Minibinder design against a Hyphomicrobiales lipocalin-like protein

The binder covers the face of a beta sheet, together with the neighbouring loops and chain end, on a lipocalin-like domain-containing protein from Hyphomicrobiales. The surface mixes small polar residues and arginines with exposed tyrosine, isoleucine and histidine side chains. All structures and all gains or losses in binding described here come from computation, and none has been checked by experiment.

Target sequence: MKPLIRKAAPVLLATAALAGVFMSTPSKLASASAVDGLLGSWRGGGTARYTSGSERLSCNAYYRGGGSSLGLSVICNSPTSKVHIRSNLRVSGNSVSGSWEERTYNAAGSASGSLTPGRLNIRISGTVNGSMTVNFTQSRQSVSISTTGTSLRGVSMSLSRSG

Starting binder, 83 residues: MKLEIILTQDEGAELFEIMSENPKYDDSIFGFDFFLDENGKVKAKFYPKDEKGKKLSKEKREEFKKILKELEKLVEKIRKRNQ

Co-folded model of the target and the binder:
């Protein structure tokens, strides 16, 4: 008897695709904005882990904006599903807040957290609840996501630029 | 056999999403990268996936050229919608 693993994957990919936030508001500018290295496109893969198994992911991410405004679009593919996330975020000091939506399964909610140089920590809430940590440099980013109340346990991803 | 196009950030977002959702632009033979330049514009680069032109078969070269022509038309439509 086989469990219905496919149905859980689409929701879990939506959670995994919420990446990246811009920080630009520390007062005195001792260094470049921590988020300037995020802007543009990123590609890579990872693993979504479920109570019943795991699934490989392939993701494309695009960050736009500047100043205190950061938009992102993330499209992820797996053998069983495709996920499309949009988010619009504001950065004020080290604080991040905004909204997210997943357009394939009509999930939505809010995001809040913090951004410091090379590190983003976000709580997401709404249709899915969880947290996300992003560590990044100019050319590489790693993403670790945990969710609660679903069959998804976590997501790990590595993204890079192609050029 | 590369193409570089300059877009506004909004044009870039629209193009990125269309390409990422359409299996025609699947990365089996096709890669793309978007960067911000110093003026806040987006530089979109398109290249053959097969090791950046290394060992690209004749069939793949023709397929890539066809995709590039379709992309140019798509970009033209996006620019008109955003004027």
């Amino acid at each position: 008897m086989k469990p219905l693993i496919r149905k859980a994957a689409p929701v879990l990919l939506a959670t995994a695709a919420l990446a990246g936030v811009f920080m630009s508001t520390p007062s005195k500018l001792a260094s470049a904005s921590a988020v300037d290295g995020l802007l543009g496109s990123w590609r890579g893969g990872g693993t979504a882990r479920y109570t019943s198994g795991s699934e490989r992911l392939s993701c494309n991410a695009y960050y736009r904006g500047g100043g205190s405004s950061l938009g992102l679009s993330v499209i992820c593919n797996s053998p069983t599903s495709k996920v499309h996330i949009r988010s619009n975020l504001r950065v004020s000091g080290n604080s991040v807040s905004g909204s997210w939506e997943e357009r394939t399964y009509n999930a939505a909610g809010s995001a809040s957290g913090s951004l410091t140089p090379g590190r983003l920590n976000i709580r997401i809430s709404g249709t899915v609840n969880g947290s996300m940590t992003v560590n990044f440099t100019q050319s590489r980013q790693s993403v670790s996501i945990s969710t609660t109340g679903t069959s998804l346990r976590g997501v790990s991803m590595s993204l890079s630029r192609s050029g | 056999m590369k193409l570089e196009i300059i877009l506004t950030q909004d044009e870039g977002a629209e193009l990125f999403e269309i390409m990422s959702e359409n299996p025609k632009y699947d990365d089996s033979i096709f890669g793309f990268d978007f960067f911000l330049d110093e003026n806040g514009k987006v530089k979109a680069k398109f290249y053959p996936k097969d090791e950046k032109g290394k060992k690209l078969s004749k069939e793949k070269r023709e397929e890539f050229k066809k995709i590039l022509k379709e992309l140019e038309k798509l970009v033209e439509k996006i620019r008109k919608r955003n004027q």

In the starting model, binder helix 1 lies across the sheet, with Q9, A13 and F16 around target Y62, and E17, S20 and E21 toward target I75 and H84. Binder strand 2 makes a backbone hydrogen bond from F34 to target S41. Each mutant is built on the best design so far, the incumbent, and compared with it. All changes are in the binder.

G12Y/F30Q is predicted to be neutral. G12, in helix 1, only grazes target Y62, whereas tyrosine rests against that ring and hydrogen bonds to target S41. F30, in strand 2, gives up a marginal contact with target R43. Binder D26 gains a salt bridge to that arginine, but Q9 and D33 each lose a hydrogen bond, so gains and losses may cancel. The starting design remains the incumbent.

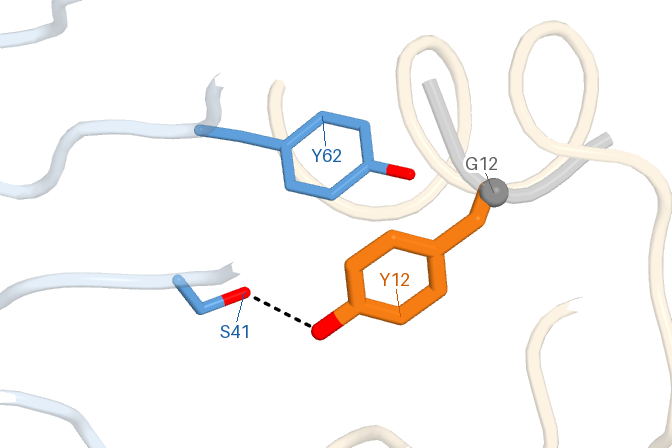
G12Y beside target S41 and Y62, with the old side chain in gray, the new one in orange and target residues in blue. Each close-up shows one of several predicted models, with close polar atoms joined by dashes; a bond that most other predictions lack is treated as absent in the text.

Q9L/G12Y/F16Y ranks far lower, and the model cannot place it reliably on the target. Leucine removes the amide of Q9, a residue that lies along target R64 and hydrogen bonds at Y62 and G65. Tyrosine adds a hydroxyl to F16, which sits closely against target S41, N60, A61 and Y62. Since G12Y was tolerated in the previous mutant, the other two changes are the likelier causes.

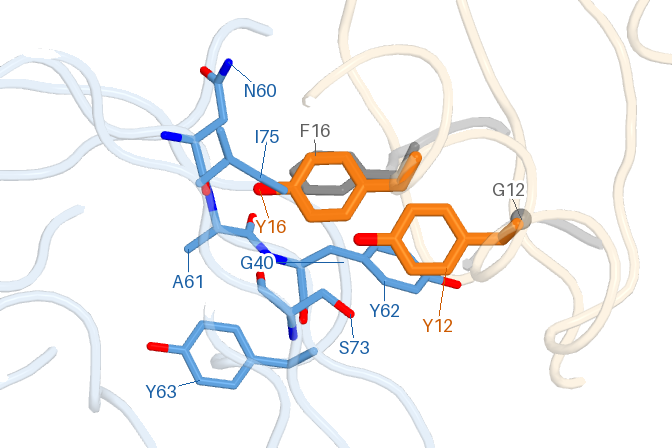
F16Y and G12Y laid onto the earlier pose, near target N60, A61, Y62, S73 and I75.

E17H/Y47F is predicted to be strongly deleterious and yields no dependable complex. Binder E17 hydrogen bonds to target S73 and H84 and forms a salt bridge with R86, a network that histidine, shorter and lacking the negative charge, is unlikely to reproduce. Y47F, in strand 3, removes the hydroxyl that bonds to target S162. This mutant alone cannot separate the two losses.

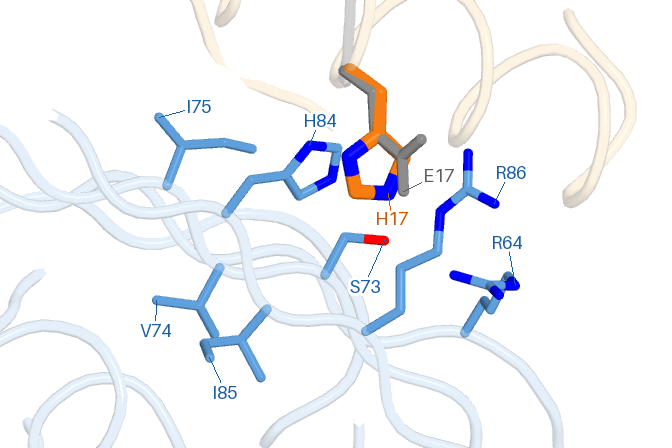
E17H laid onto the earlier pose, facing target S73, I75, H84 and R86.

A13L is predicted to bind far better. The alanine in helix 1 touches target Y62 and R64, and the leucine settles against Y62, while binder F16 trades its contact with target S41 for one with S73. The larger aliphatic side chain probably covers more of the tyrosine ring and fills space that a methyl group leaves open. As the only change it earns the credit, and this mutant becomes the incumbent.

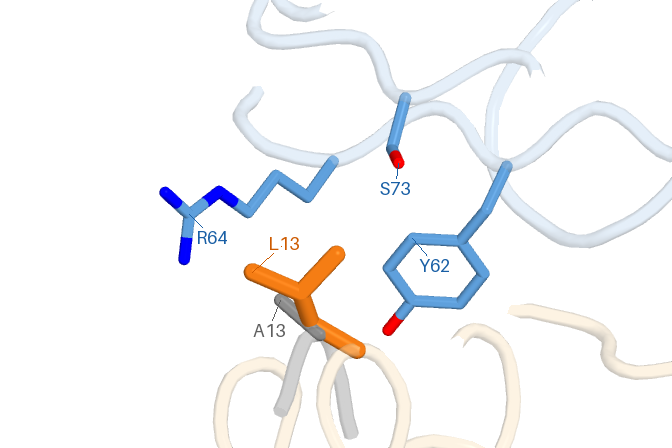
A13L with target Y62, R64 and S73.

R79I ranks about level with the incumbent. The position is in helix 2, and neither arginine nor isoleucine makes a lasting contact with the target, which fits the lack of effect. The change is not kept.

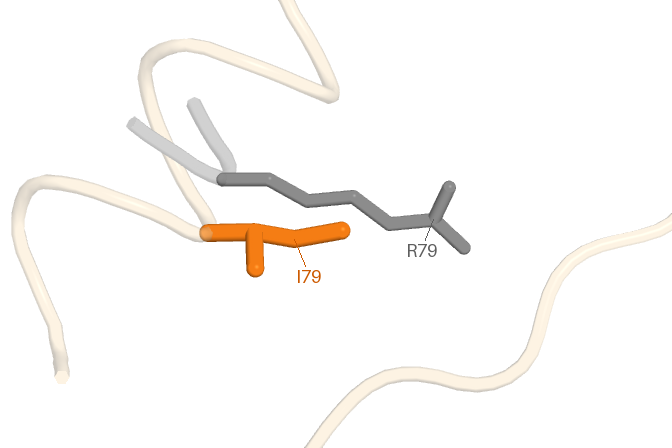
R79I, with no target residue close enough to be drawn.

D33I/L36V/I67Q is expected to help. In strand 2, D33 hydrogen bonds to target S162, and isoleucine replaces those bonds with packing against R161 and S162. V36 keeps the contact that leucine has with target L39, and position 67, in helix 2, stays off the interface. Binder L13 now also reaches target R64, while F35 leaves G163. Beta-branched residues suit a strand, and isoleucine may be cheaper to bury than a carboxylate, though no change is tested alone. All three are carried forward.

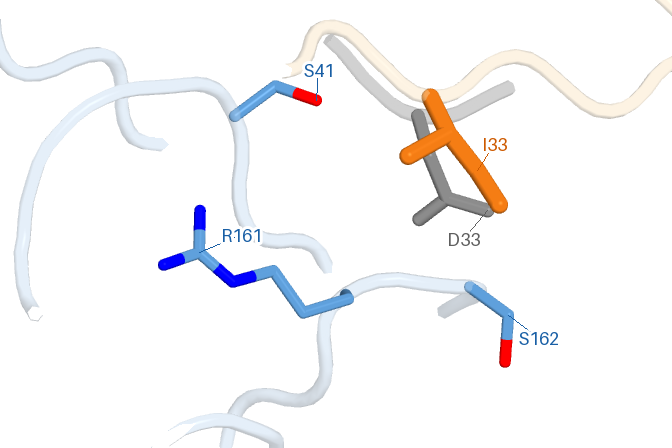
D33I with target S41, R161 and S162.

G31Q/V36E ranks lower. Position 31 in strand 2 swaps a faint contact with target R43 for an equally faint one with G163. Glutamate at 36 leaves target L39 and only brushes G65. Helix 1 also loosens, as Q9 loses contacts with target Y62 and R64 and L13 comes off Y62. A charge in place of a small hydrophobic contact plausibly unsettles this end of the interface.

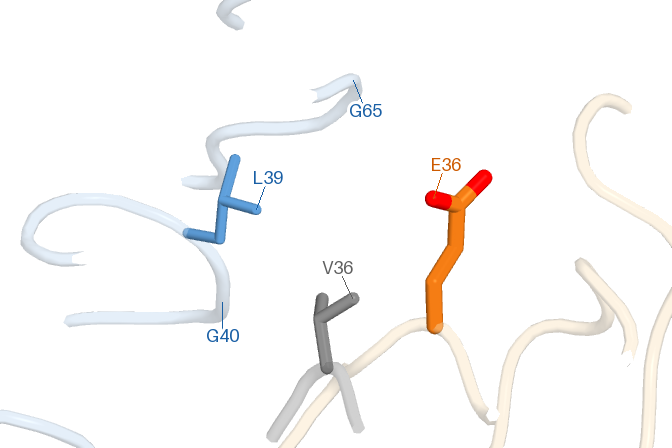
V36E near target L39, G40 and G65.

K43I/Y47F, both in strand 3, is predicted to bind better. Binder position 43 has no stable target contact before or after, and phenylalanine at 47 gives up the hydrogen bond to the backbone of target S162. The one new contact is elsewhere, a backbone hydrogen bond between binder Y25 and target R43. The contacts at the changed positions do not explain the gain. Both changes join the incumbent, and the tolerance of Y47F here suggests that E17H was the main problem in the earlier pair.

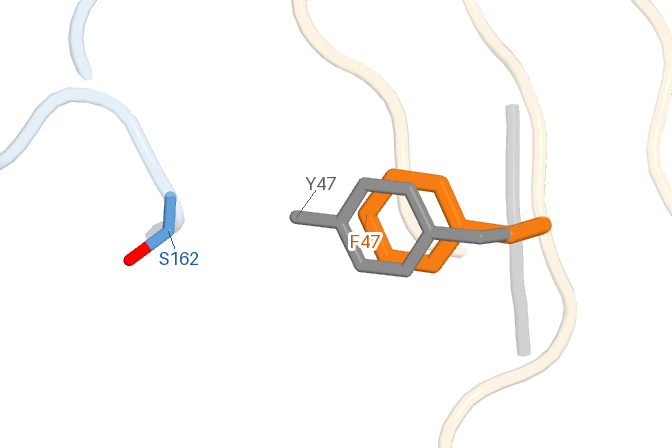
Y47F beside target S162.

E17D/E21V/V36E is expected to hurt badly. Aspartate keeps all the partners of E17, and valine at 21 still touches target I75 but loses the hydrogen bond to H84. E36 again leaves target L39. The binder shifts, Q9 loses its hold on target Y62, R64 and G65, and binder K49 comes near the like charge of target R43. Both V36E mutants disturb Q9, which casts suspicion on that change, although the shorter reach of D17 could also pull the helix out of place. The incumbent stands.

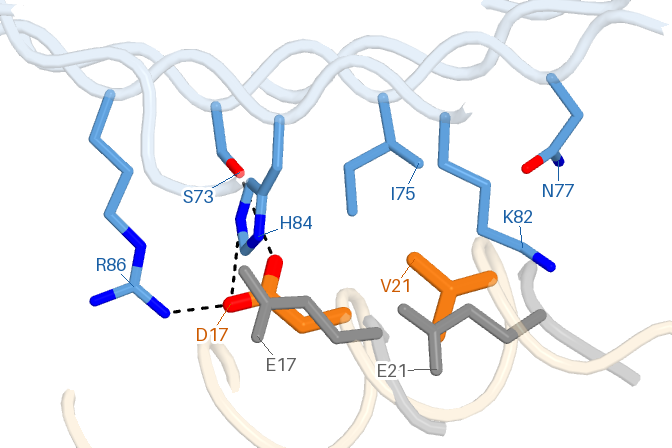
E17D and E21V near target S73, I75, H84 and R86, with the old binder laid onto the new pose.

For Q9L/F16M/S20T the predicted binding is much worse, with no trustworthy placement. All three positions are on the contact face of helix 1. Q9 again loses its amide, and a flexible methionine replaces the flat ring lying on target N60, A61, Y62 and S73. Threonine adds a methyl group where S20 fits against target N60 and I75 and hydrogen bonds to N60 and N77. Both Q9L mutants also alter F16, so the blame cannot be divided.

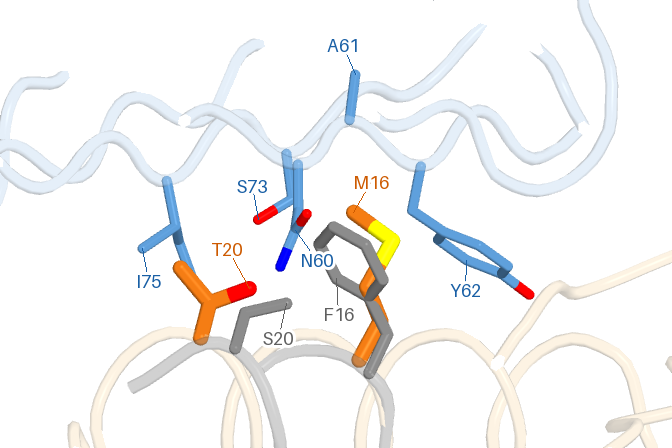
F16M and S20T laid onto the earlier pose, over target N60, A61, Y62, S73 and I75.

D27F/G31Q/F32E is predicted to be very harmful, and its position on the target is uncertain. All three original residues lie by target R43: D27 in the loop forms a salt bridge, F32 rests against the side chain and G31 just reaches it. The mutant removes both the existing charge partner and the aromatic contact. E32 could in principle pair with the arginine, but apparently does not compensate.

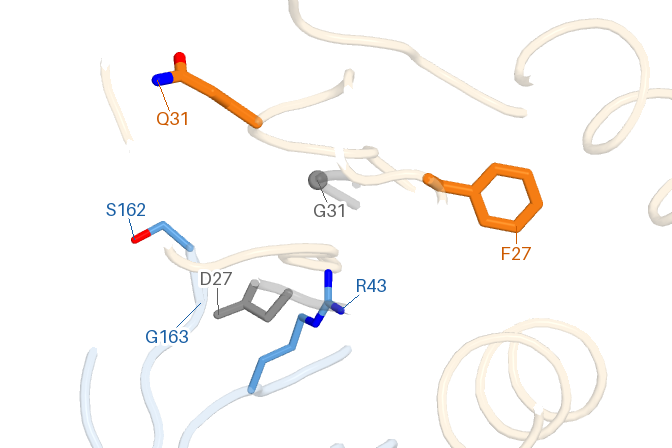
D27F and G31Q laid onto the earlier pose, near target R43, S162 and G163.

S20N/D27F/F34T ranks far below the incumbent. N20 keeps a hydrogen bond to target N60, but F27 abandons R43 for N60. T34 holds none of the contacts of F34, neither the backbone bonding to target S41 nor the packing on Y62. The binder slides into a different pose, where F30, F35 and F46 find new contacts while E17 and E21 come off target I75. Losing two anchors at once probably explains the move.

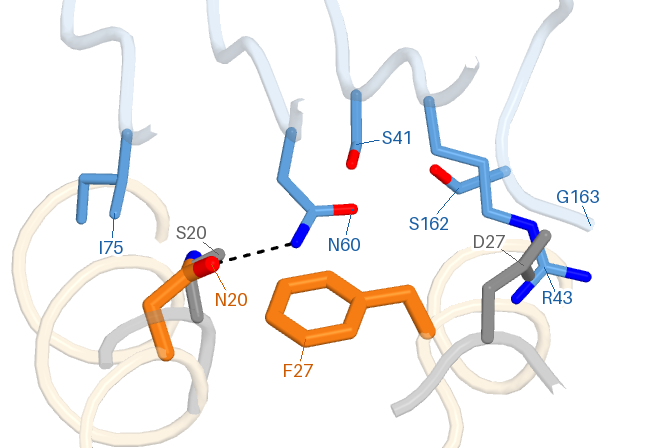
S20N and D27F with target S41, R43, N60 and I75.

D10W alone is predicted to be highly deleterious, leaving no credible bound model. D10, early in helix 1, forms a salt bridge with target R64. Tryptophan removes that charge pairing and adds a bulky ring, and either effect could be responsible. The aspartate stays.

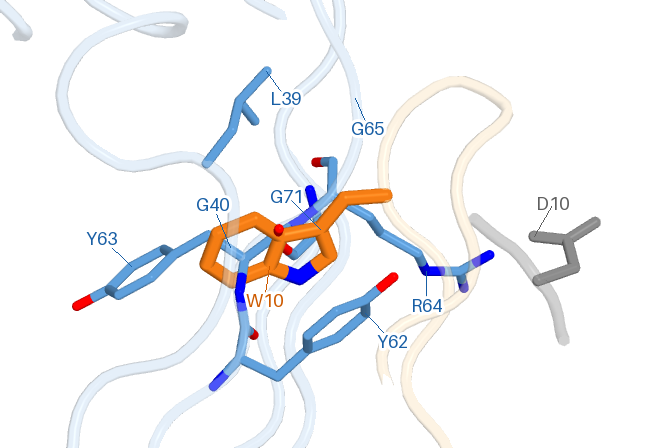
D10W laid onto the earlier pose, near target Y62, R64 and G65.

D27E/F34Y/V42Y ranks much lower and cannot be positioned with any certainty. E27 keeps the charge that pairs with target R43 but lengthens the side chain. F34 gains a hydroxyl where it meets target S41 and Y62, and V42 in strand 3, at the fringe of the same tyrosine, becomes far larger. Crowding around target Y62 is a reasonable but untested explanation.

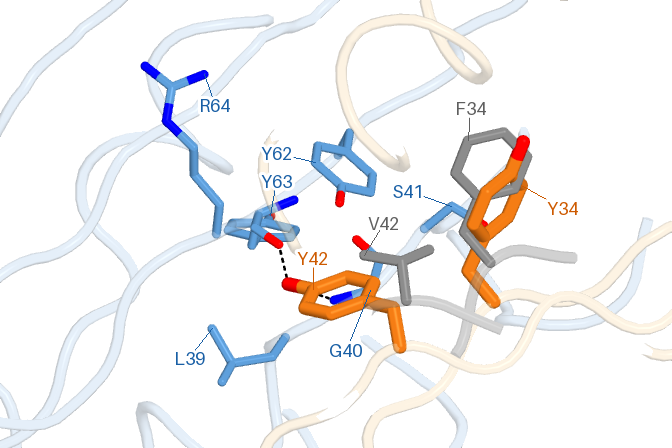
F34Y and V42Y near target L39, S41, Y62 and R64.

L13R/F32A/I33L is expected to hurt severely, and it too lacks a convincing complex. Arginine replaces the leucine on target Y62 and would bring a positive charge next to target R64. Alanine strips the ring from beside target R43, and leucine reshapes the contact with R161 and S162. The first two look more disruptive on chemical grounds, but none is isolated.

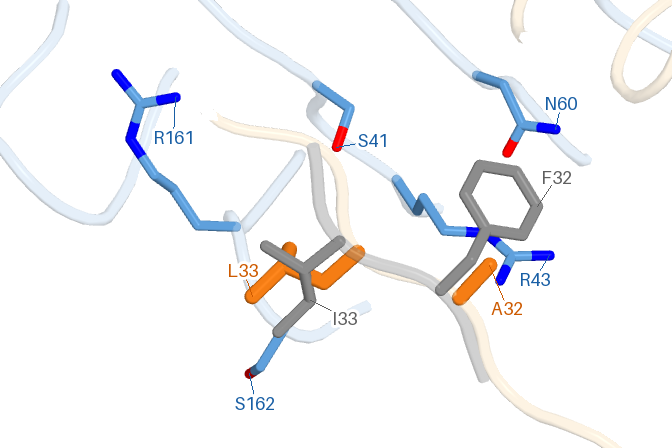
I33L and F32A laid onto the earlier pose, near target R43, R161 and S162.

Y25F/V42A is predicted to bind worse. In the loop, F25 loses the backbone hydrogen bond to target R43, while A42 skims target Y62 much as valine does. Binder D27 also loses its salt bridge to R43, and S20 its hydrogen bond to target N60. The tyrosine hydroxyl may help hold the loop in place, or the smaller residue at 42 may loosen the fold. Neither change is kept.

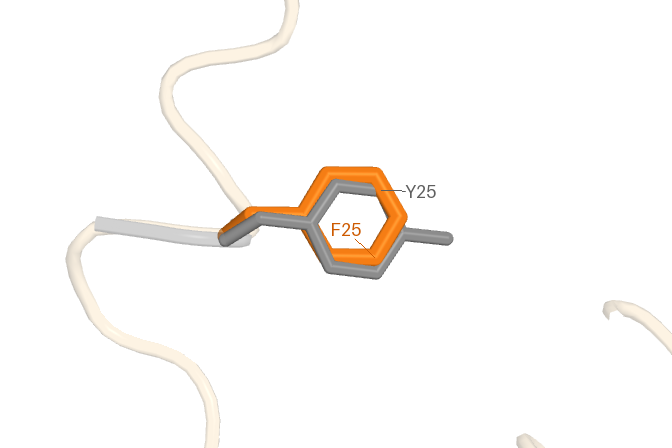
Y25F, with no target residue close enough to be drawn.

The best design overall carries A13L/D33I/L36V/K43I/Y47F/I67Q. It ranks far higher than the start, and its interface is modelled with confidence.

Final binder: MKLEIILTQDEGLELFEIMSENPKYDDSIFGFIFFVDENGKVIAKFFPKDEKGKKLSKEKREEFKKQLKELEKLVEKIRKRNQ

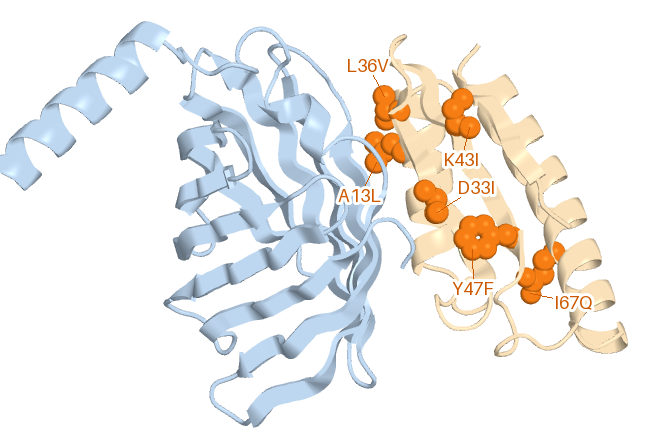
The final complex, with the target in pale blue, the binder in pale orange and side chains that differ from the start as orange spheres.

The predictions favor hydrophobic cover for target Y62, from leucine at binder position 13 and phenylalanines at 16 and 34, with the backbone of 34 bonded to target S41. They also favor acidic partners for the target's arginines: D10 for R64, E17 for R86 and D27 for R43, the last supported by Y25 and F32. Binder Q9, S20 and E21 supply flanking hydrogen bonds, and aliphatic residues at 33 and 36 suit target R161 and L39. The firmest evidence is for L13 and D10, since the rest comes from combined changes.

The models argue against removing those acidic residues, placing a charge at binder position 13 or 36, or replacing the phenylalanines at 16, 32 and 34, even with tyrosine where it was tried. The hydroxyl at binder position 47 appears dispensable, and position 79 seems to matter little.